# Interface swaps in a minibinder against a DUF2154 protein

The starting design is a 79-residue, three-helix minibinder that lies across the strands and glycine-rich loops of its target, a DUF2154 domain-containing protein from the Terrabacteria group. Nothing here is measured in a laboratory: structures and outcomes alike are computed predictions.

Target: MSNAINQTIDVGFPEGEKLRLRIRVGGCRLRVRPGGGDRWVTGTYHDPTGTLPCRVVEDGSTLEITQGLNVSSLTGVFSGVPTLELTLGTAKPYRLVLEGGATESTLDLGGLPITDLELRQGAGKYEIDFSAPNPVMMDELDIDGGAFGLELRNLANANFREMEVDGGASSYTLDFGGNLVRPAEVKLSTGVSTVTIAIPSNTAAKVEAETMLGTIDVGDGFTKQEGAFWTAAAVAGGKPVLTIKAEVALGALRLRQTTPTQALPTGNAG

Starting design: GLDELMERIEELEKKLREKWKEYLKAKKEGDKKKMVKIKKEIVEIKQEIIAVFQQIFNNPEDGVDPFDEYFKWRYERRR

Predicted starting complex, target first:
Amino acid sequence: MSNAINQTIDVGFPEGEKLRLRIRVGGCRLRVRPGGGDRWVTGTYHDPTGTLPCRVVEDGSTLEITQGLNVSSLTGVFSGVPTLELTLGTAKPYRLVLEGGATESTLDLGGLPITDLELRQGAGKYEIDFSAPNPVMMDELDIDGGAFGLELRNLANANFREMEVDGGASSYTLDFGGNLVRPAEVKLSTGVSTVTIAIPSNTAAKVEAETMLGTIDVGDGFTKQEGAFWTAAAVAGGKPVLTIKAEVALGALRLRQTTPTQALPTGNAG
Amino acid sequence: GLDELMERIEELEKKLREKWKEYLKAKKEGDKKKMVKIKKEIVEIKQEIIAVFQQIFNNPEDGVDPFDEYFKWRYERRR
């Protein structure tokens, strides 16, 4: 207790452009939320062991926050797991890179002006919500991981042009709720997994789904045409189209349409 | 070392693939008791994988960045 690390993080946006925020967590509970306004990153870090510092390095347009690379850490079982809680700002657009070893992480990235998102993960679980629309265009949303669970919510709000998921042996839930405002492409390739793809019925989407050895379970409301499963909105036409190619080598793919949610205001937080 | 831990990940992923094959066979045969047993074994293998990643990231060798090394190794092995 008296030797615990308690660290405050408070970093403003630097001058310049092409900002990059890199968050690297070895073994902690990570929580991220929007609401930082004119501050780039504010938050707290607590390590009950007192041995796992969180390093904050500012280098021009790059901010790197690194937690938990510790050669002697055995303390998570008895002292509790370190916790890193961050609130991210909106004053300038930035690229976001998340790297995790064996973490359980909960993020709300709603309304954040993210131009690229990279998630690289060894094991654990990421839950990510895009609770409000991204006010800028995201070029790429790239997820690469080994044995970690992934739950993504309101993915249409991320405003990505292209999304790639290269997964290994785990469970993946991709919920494309929110408002799709322009055409987007998704490529999903997983090894041994269960994958659920959920798409609002009023989102125009075309899904190509393949498995080498497993099942593809397509829910009600899809029309199979042109080698893909089309949502009702895609059949009707006139909306931007979400194109998904999903390959699950071994396991199960579930494809579902969901009830649309009401649109939320966009862009005003920026 | 790190090489041995990364090879252990690959070994465990192979075991996981084999257990998934057993699960799919049990599902096709309608054997619900066997399906539950195999799912429990799958969870155990996943927990083992997590433990190996904890070793990789909590015990780095001097001068080695395990984030860079693991993801480079993973990329090369999948090609």

The binder's first helix rests on target A169, V192 and L250, and its second covers small target residues, including G101, A102, G122 and A123. Its third helix presents F67 and F71 to the strands, while binder D65, D68, R74 and R78 form salt bridges with target R24, R22, D144 and D166, respectively. Each design alters the best binder so far, the incumbent.

## 1. W20->E/I50->K

Binder W20 lies against target V192 and G251, and binder I50 against target A123. The prediction for the pair: a worse binder, which is set aside. No reliable pose emerges. Placing charge against nonpolar surface may be costly, but neither swap can be blamed individually.

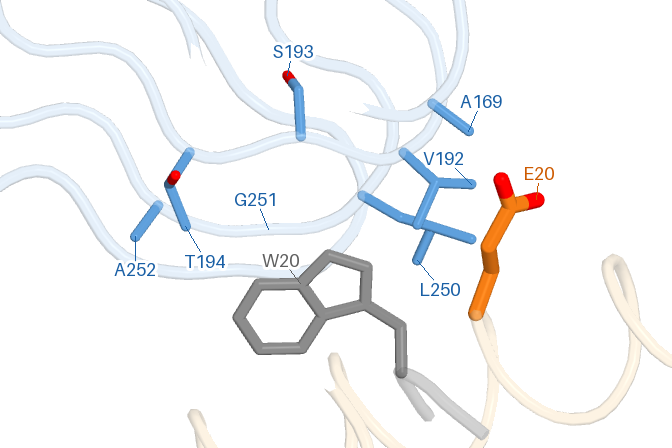
W20->E overlaid on the earlier pose, with the old side chain gray, the new one orange, and target residues such as V192 and G251 blue. These views use one predicted model apiece and draw its polar contacts as dashes; the text goes by what most predictions agree on, which may be fewer bonds.

## 2. P60->Q/F71->L

The binder's loop residue P60 grazes target N70 and V71, while its F71 rests on target R120 and Q121. With both swaps included, the binder is expected to underperform the incumbent. Its placement is uncertain; a looser loop or the lost aromatic ring could be responsible.

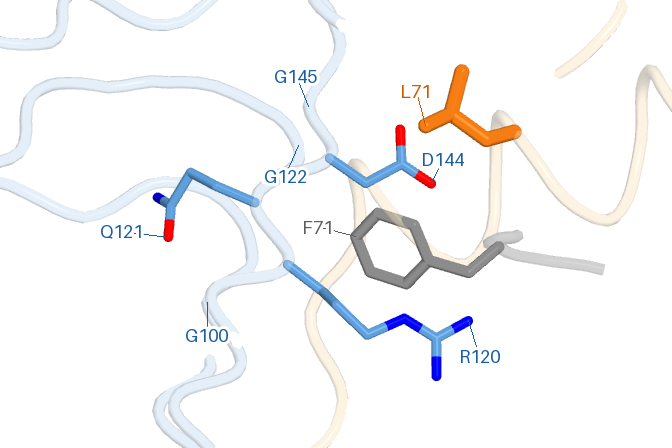
F71->L overlaid on the earlier pose, near target R120 and Q121.

## 3. F71->Y

This swap adds a hydroxyl to the ring lying on target R120 and Q121. Checked in silico, it looks like a wash, and F71 stays. Tyrosine still meets target R120, suggesting that either aromatic ring can serve.

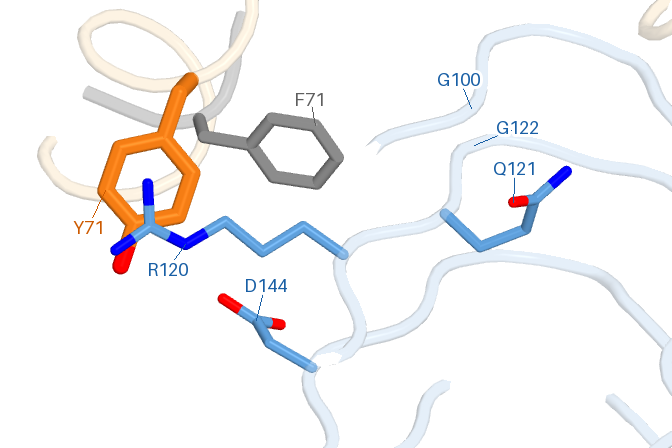
F71->Y beside target R120 and Q121.

## 4. I50->M/F53->L

In the binder's second helix, I50 touches target A123, and F53 touches target G122 and A123. Predicted affinity turns out higher, and both swaps are carried forward. The new residues keep those partners, although binder I49 leaves target A147. Flexible aliphatic chains may fit this shallow surface better, but the credit belongs to the pair.

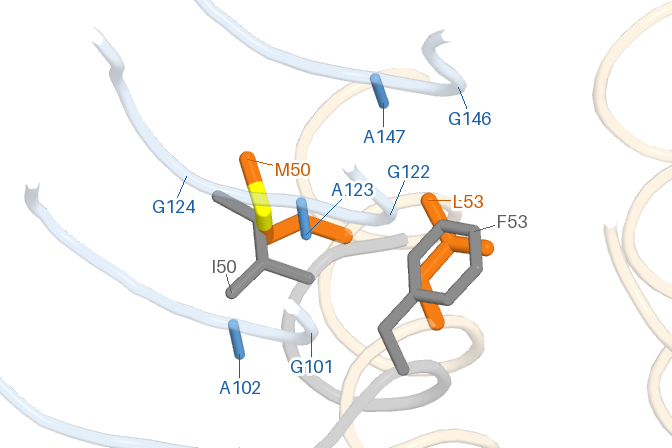
I50->M/F53->L near target G122, A123 and A147.

## 5. K21->R

Binder K21, in the first helix, has no consistent partner in the incumbent. The swap leaves modelled binding essentially unchanged and is not kept. Arginine reaches target L250, a contact that apparently adds little.

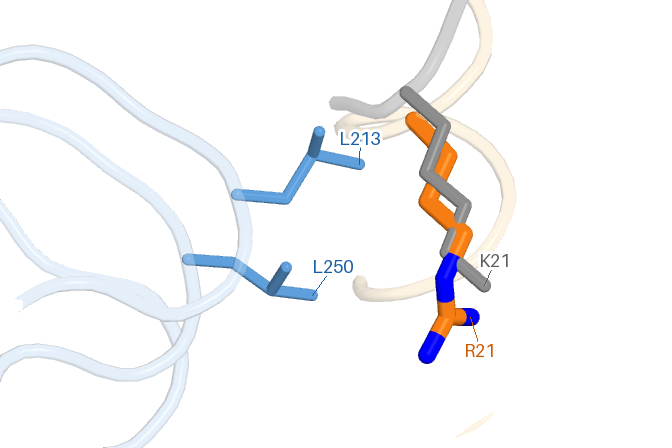
K21->R with target L213 and L250.

## 6. D62->I

D62 sits in a binder loop without lasting target contact. The binder bearing isoleucine is predicted to stick far worse than the incumbent. No dependable pose results, and the contacts do not explain the loss.

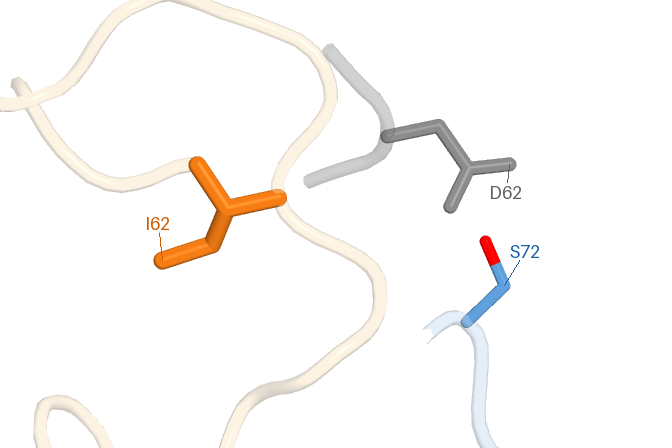
D62->I overlaid on the earlier pose, near target S72.

## 7. D62->Y

Tyrosine now replaces the same unpartnered aspartate. The computed verdict: a worse binder, again without a settled placement. Since two bulkier, uncharged residues both do harm, aspartate may support the loop's shape or supply useful charge.

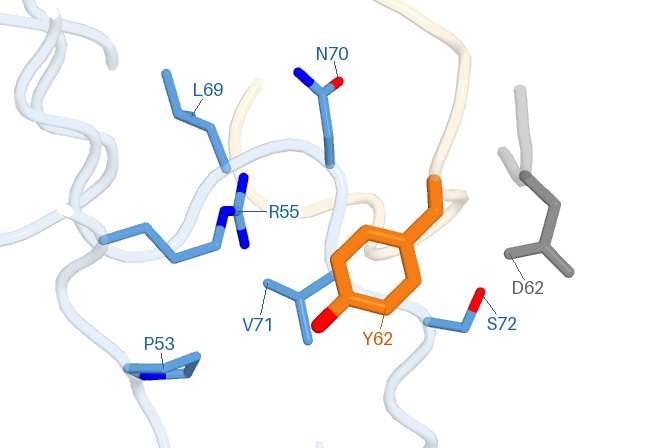
D62->Y overlaid on the earlier pose, near target N70, V71 and S72.

## 8. F67->T

Binder F67, early in the third helix, presses against target L69 and E99. As long as threonine is included, the binder is expected to fall far short of the incumbent. The complex cannot be modelled with confidence. A small polar side chain probably cannot fill the space the ring occupies.

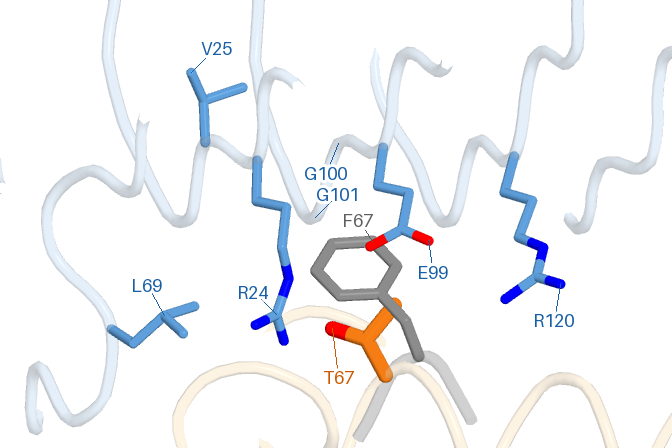
F67->T among target R24, L69 and E99.

## 9. D65->A

D65, in the binder loop, forms a salt bridge with target R24. Checked in silico, alanine looks like a downgrade. The pose is unresolved, but alanine cannot pair with arginine, which plausibly explains the loss.

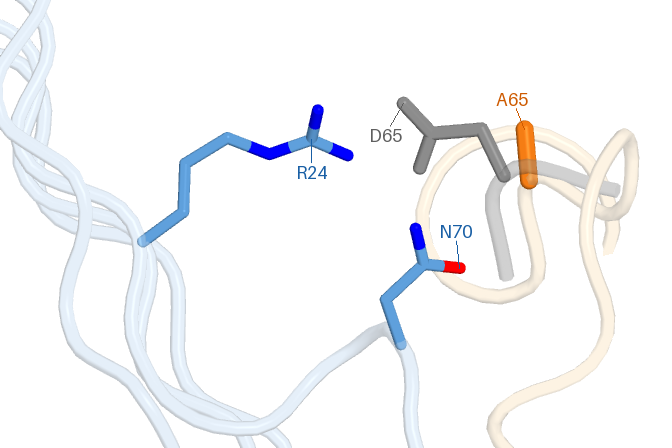
D65->A with target R24 and N70.

## 10. L24->F

Binder L24, in the first helix, makes no regular contact in the incumbent. Computed affinity following the swap is higher, and it is kept. Phenylalanine reaches target L250 and G251, and binder F71 gains target E99. The larger side chain probably spans a gap that leucine leaves open.

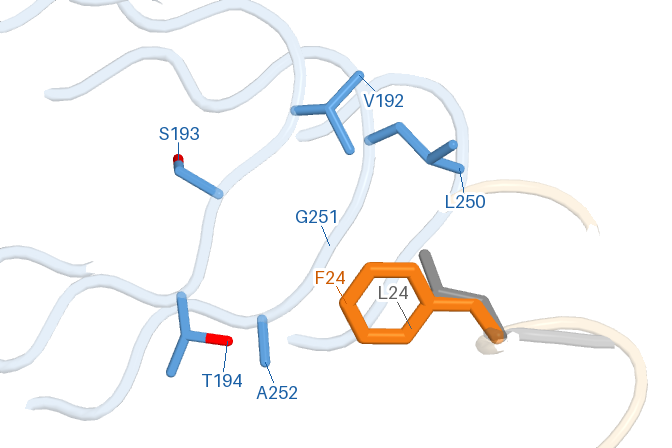
L24->F near target L250 and G251, with the old binder overlaid on the new pose.

## 11. N58->T/F67->N

Binder N58 touches target L52, while binder F67 now nestles among target R24, V25, G26, T66, L69 and E99. Together the swaps greatly weaken predicted binding. No trustworthy pose remains. Design 8 makes the lost ring the likelier cause, and the effect of N58->T alone is unknown.

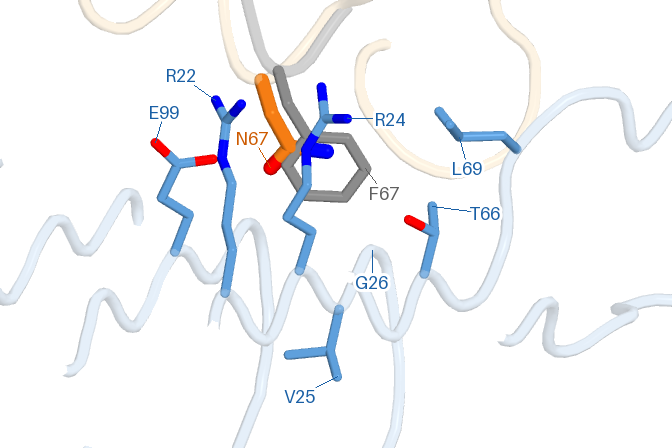
F67->N among target R24, V25, G26 and T66.

## 12. Q54->L

Binder Q54, in the second helix, only brushes target A102. The binder bearing leucine is predicted to stick better than the incumbent, and replaces it. L54 settles onto target A102, and binder F24 gains target V192. An alanine methyl group presumably suits leucine better than a polar amide.

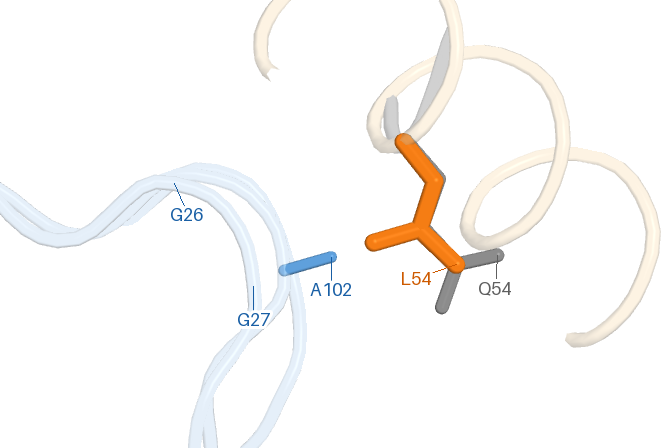
Q54->L beside target G26, G27 and A102.

## 13. F67->T

This swap recurs in the new incumbent, where binder F67 contacts target R24, V25, G26, T66 and E99. The prediction: a far worse binder, with no well-defined pose. Gains elsewhere apparently cannot compensate for the ring.

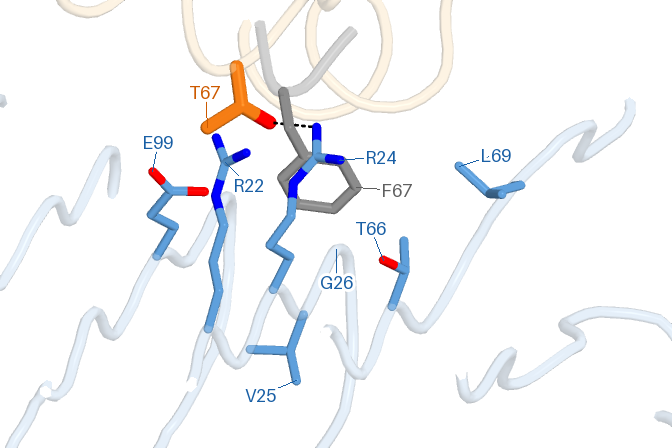
F67->T among target R24, G26, T66 and E99.

## 14. R74->Q

Binder R74, initially paired with target D144, now only skims target G146. With glutamine included, the binder is expected to outbind the incumbent, so the swap is kept. Q74 hydrogen-bonds to the backbone of target Q121, and binder F71 gains target G100. The shorter amide seems well matched to this accessible backbone.

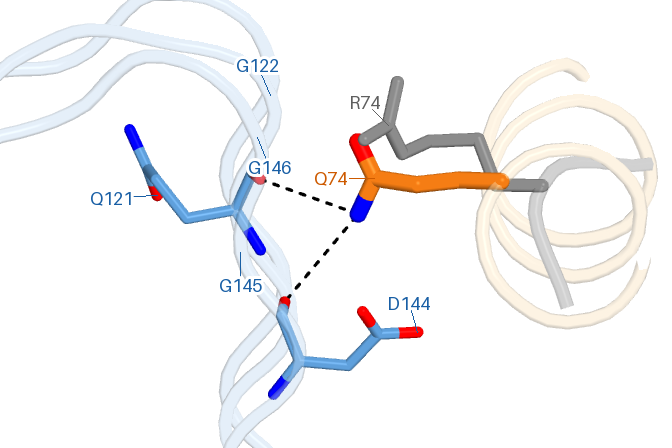
R74->Q near target Q121, D144 and G146.

## 15. Q74->Y

Tyrosine replaces the glutamine bonded to the backbone of target Q121. Checked in silico, it looks like a downgrade, and Q74 stays. The ring only grazes target G145 and G146, and binder F71 loses target E99 and G100. New contacts elsewhere, including binder K46 and M50 on target F148, seemingly fail to offset the lost bond and packing.

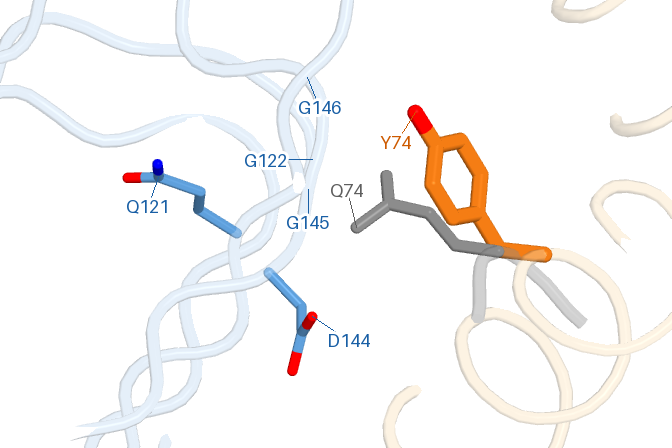
Q74->Y near target Q121, G145 and G146.

## 16. W20->K

Binder W20 rests on target V192. Predicted affinity turns out about the same, and the incumbent stands. Lysine lies against target A169 and V192, probably through its methylene groups, while several contacts shift elsewhere. Tryptophan thus seems dispensable, so the loss in design 1 may reflect glutamate specifically, I50->K, or both.

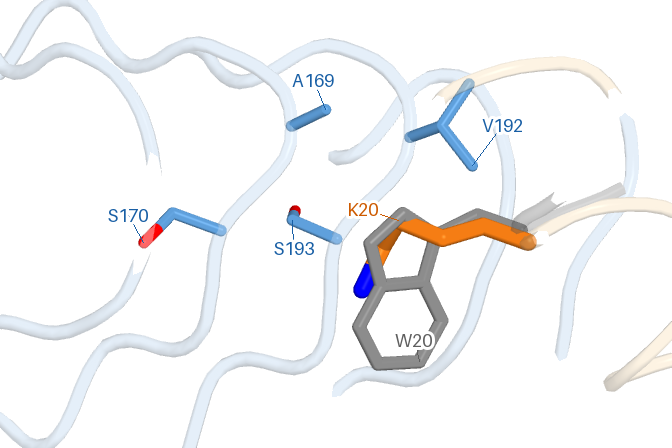
W20->K beside target A169 and V192.

## 17. M50->V

Binder M50 covers target A102, A123 and G124. Valine leaves modelled binding roughly unchanged and is not adopted. It retains only target A102, which binder L53 now also touches, perhaps in compensation. This tolerance hints that F53->L matters more in design 4, without establishing it.

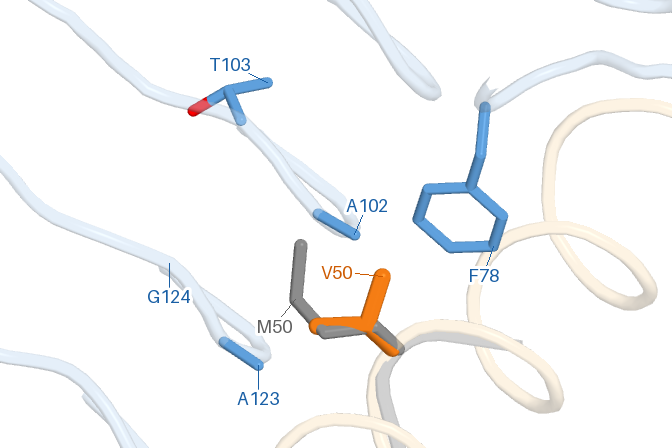
M50->V near target A102, A123 and G124.

## What the target wants from a binder

The overall best is design 14, carrying L24->F/I50->M/F53->L/Q54->L/R74->Q. It is predicted to bind far better than the start, with a confidently modelled interface.

Final design: GLDELMERIEELEKKLREKWKEYFKAKKEGDKKKMVKIKKEIVEIKQEIMAVLLQIFNNPEDGVDPFDEYFKWQYERRR

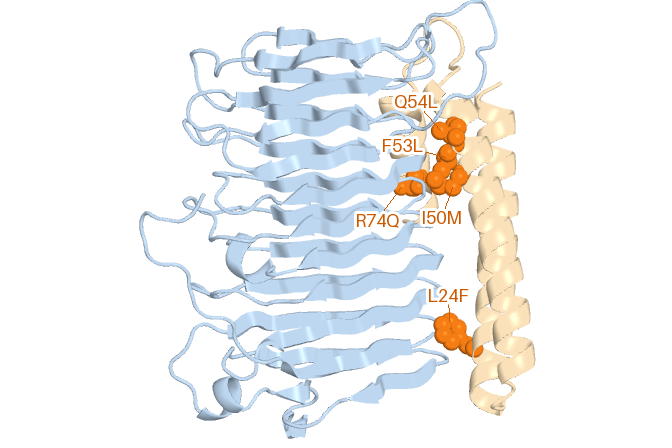
The final complex, with the target pale blue, the binder pale orange, and side chains that differ from the start as orange spheres.

The predictions favor phenylalanine at binder position 67, against the target patch around R24 and E99, and at binder position 24, reaching target V192, L250 and G251. Binder position 71 accepts phenylalanine or tyrosine. Over the target's glycine- and alanine-rich surface, aliphatic side chains are favored at binder positions 50, 53 and 54, with methionine and valine comparable at 50.

Among polar binder residues, the predictions favor D65 opposite target R24, Q74 bonded to the backbone of target Q121, and D62 despite its lack of a steady partner. The binder tolerates lysine at 20 and arginine at 21. The predictions weigh against small polar residues at 67, bulky uncharged ones at 62, alanine at 65 and tyrosine at 74, as well as the pairs W20->E/I50->K and P60->Q/F71->L.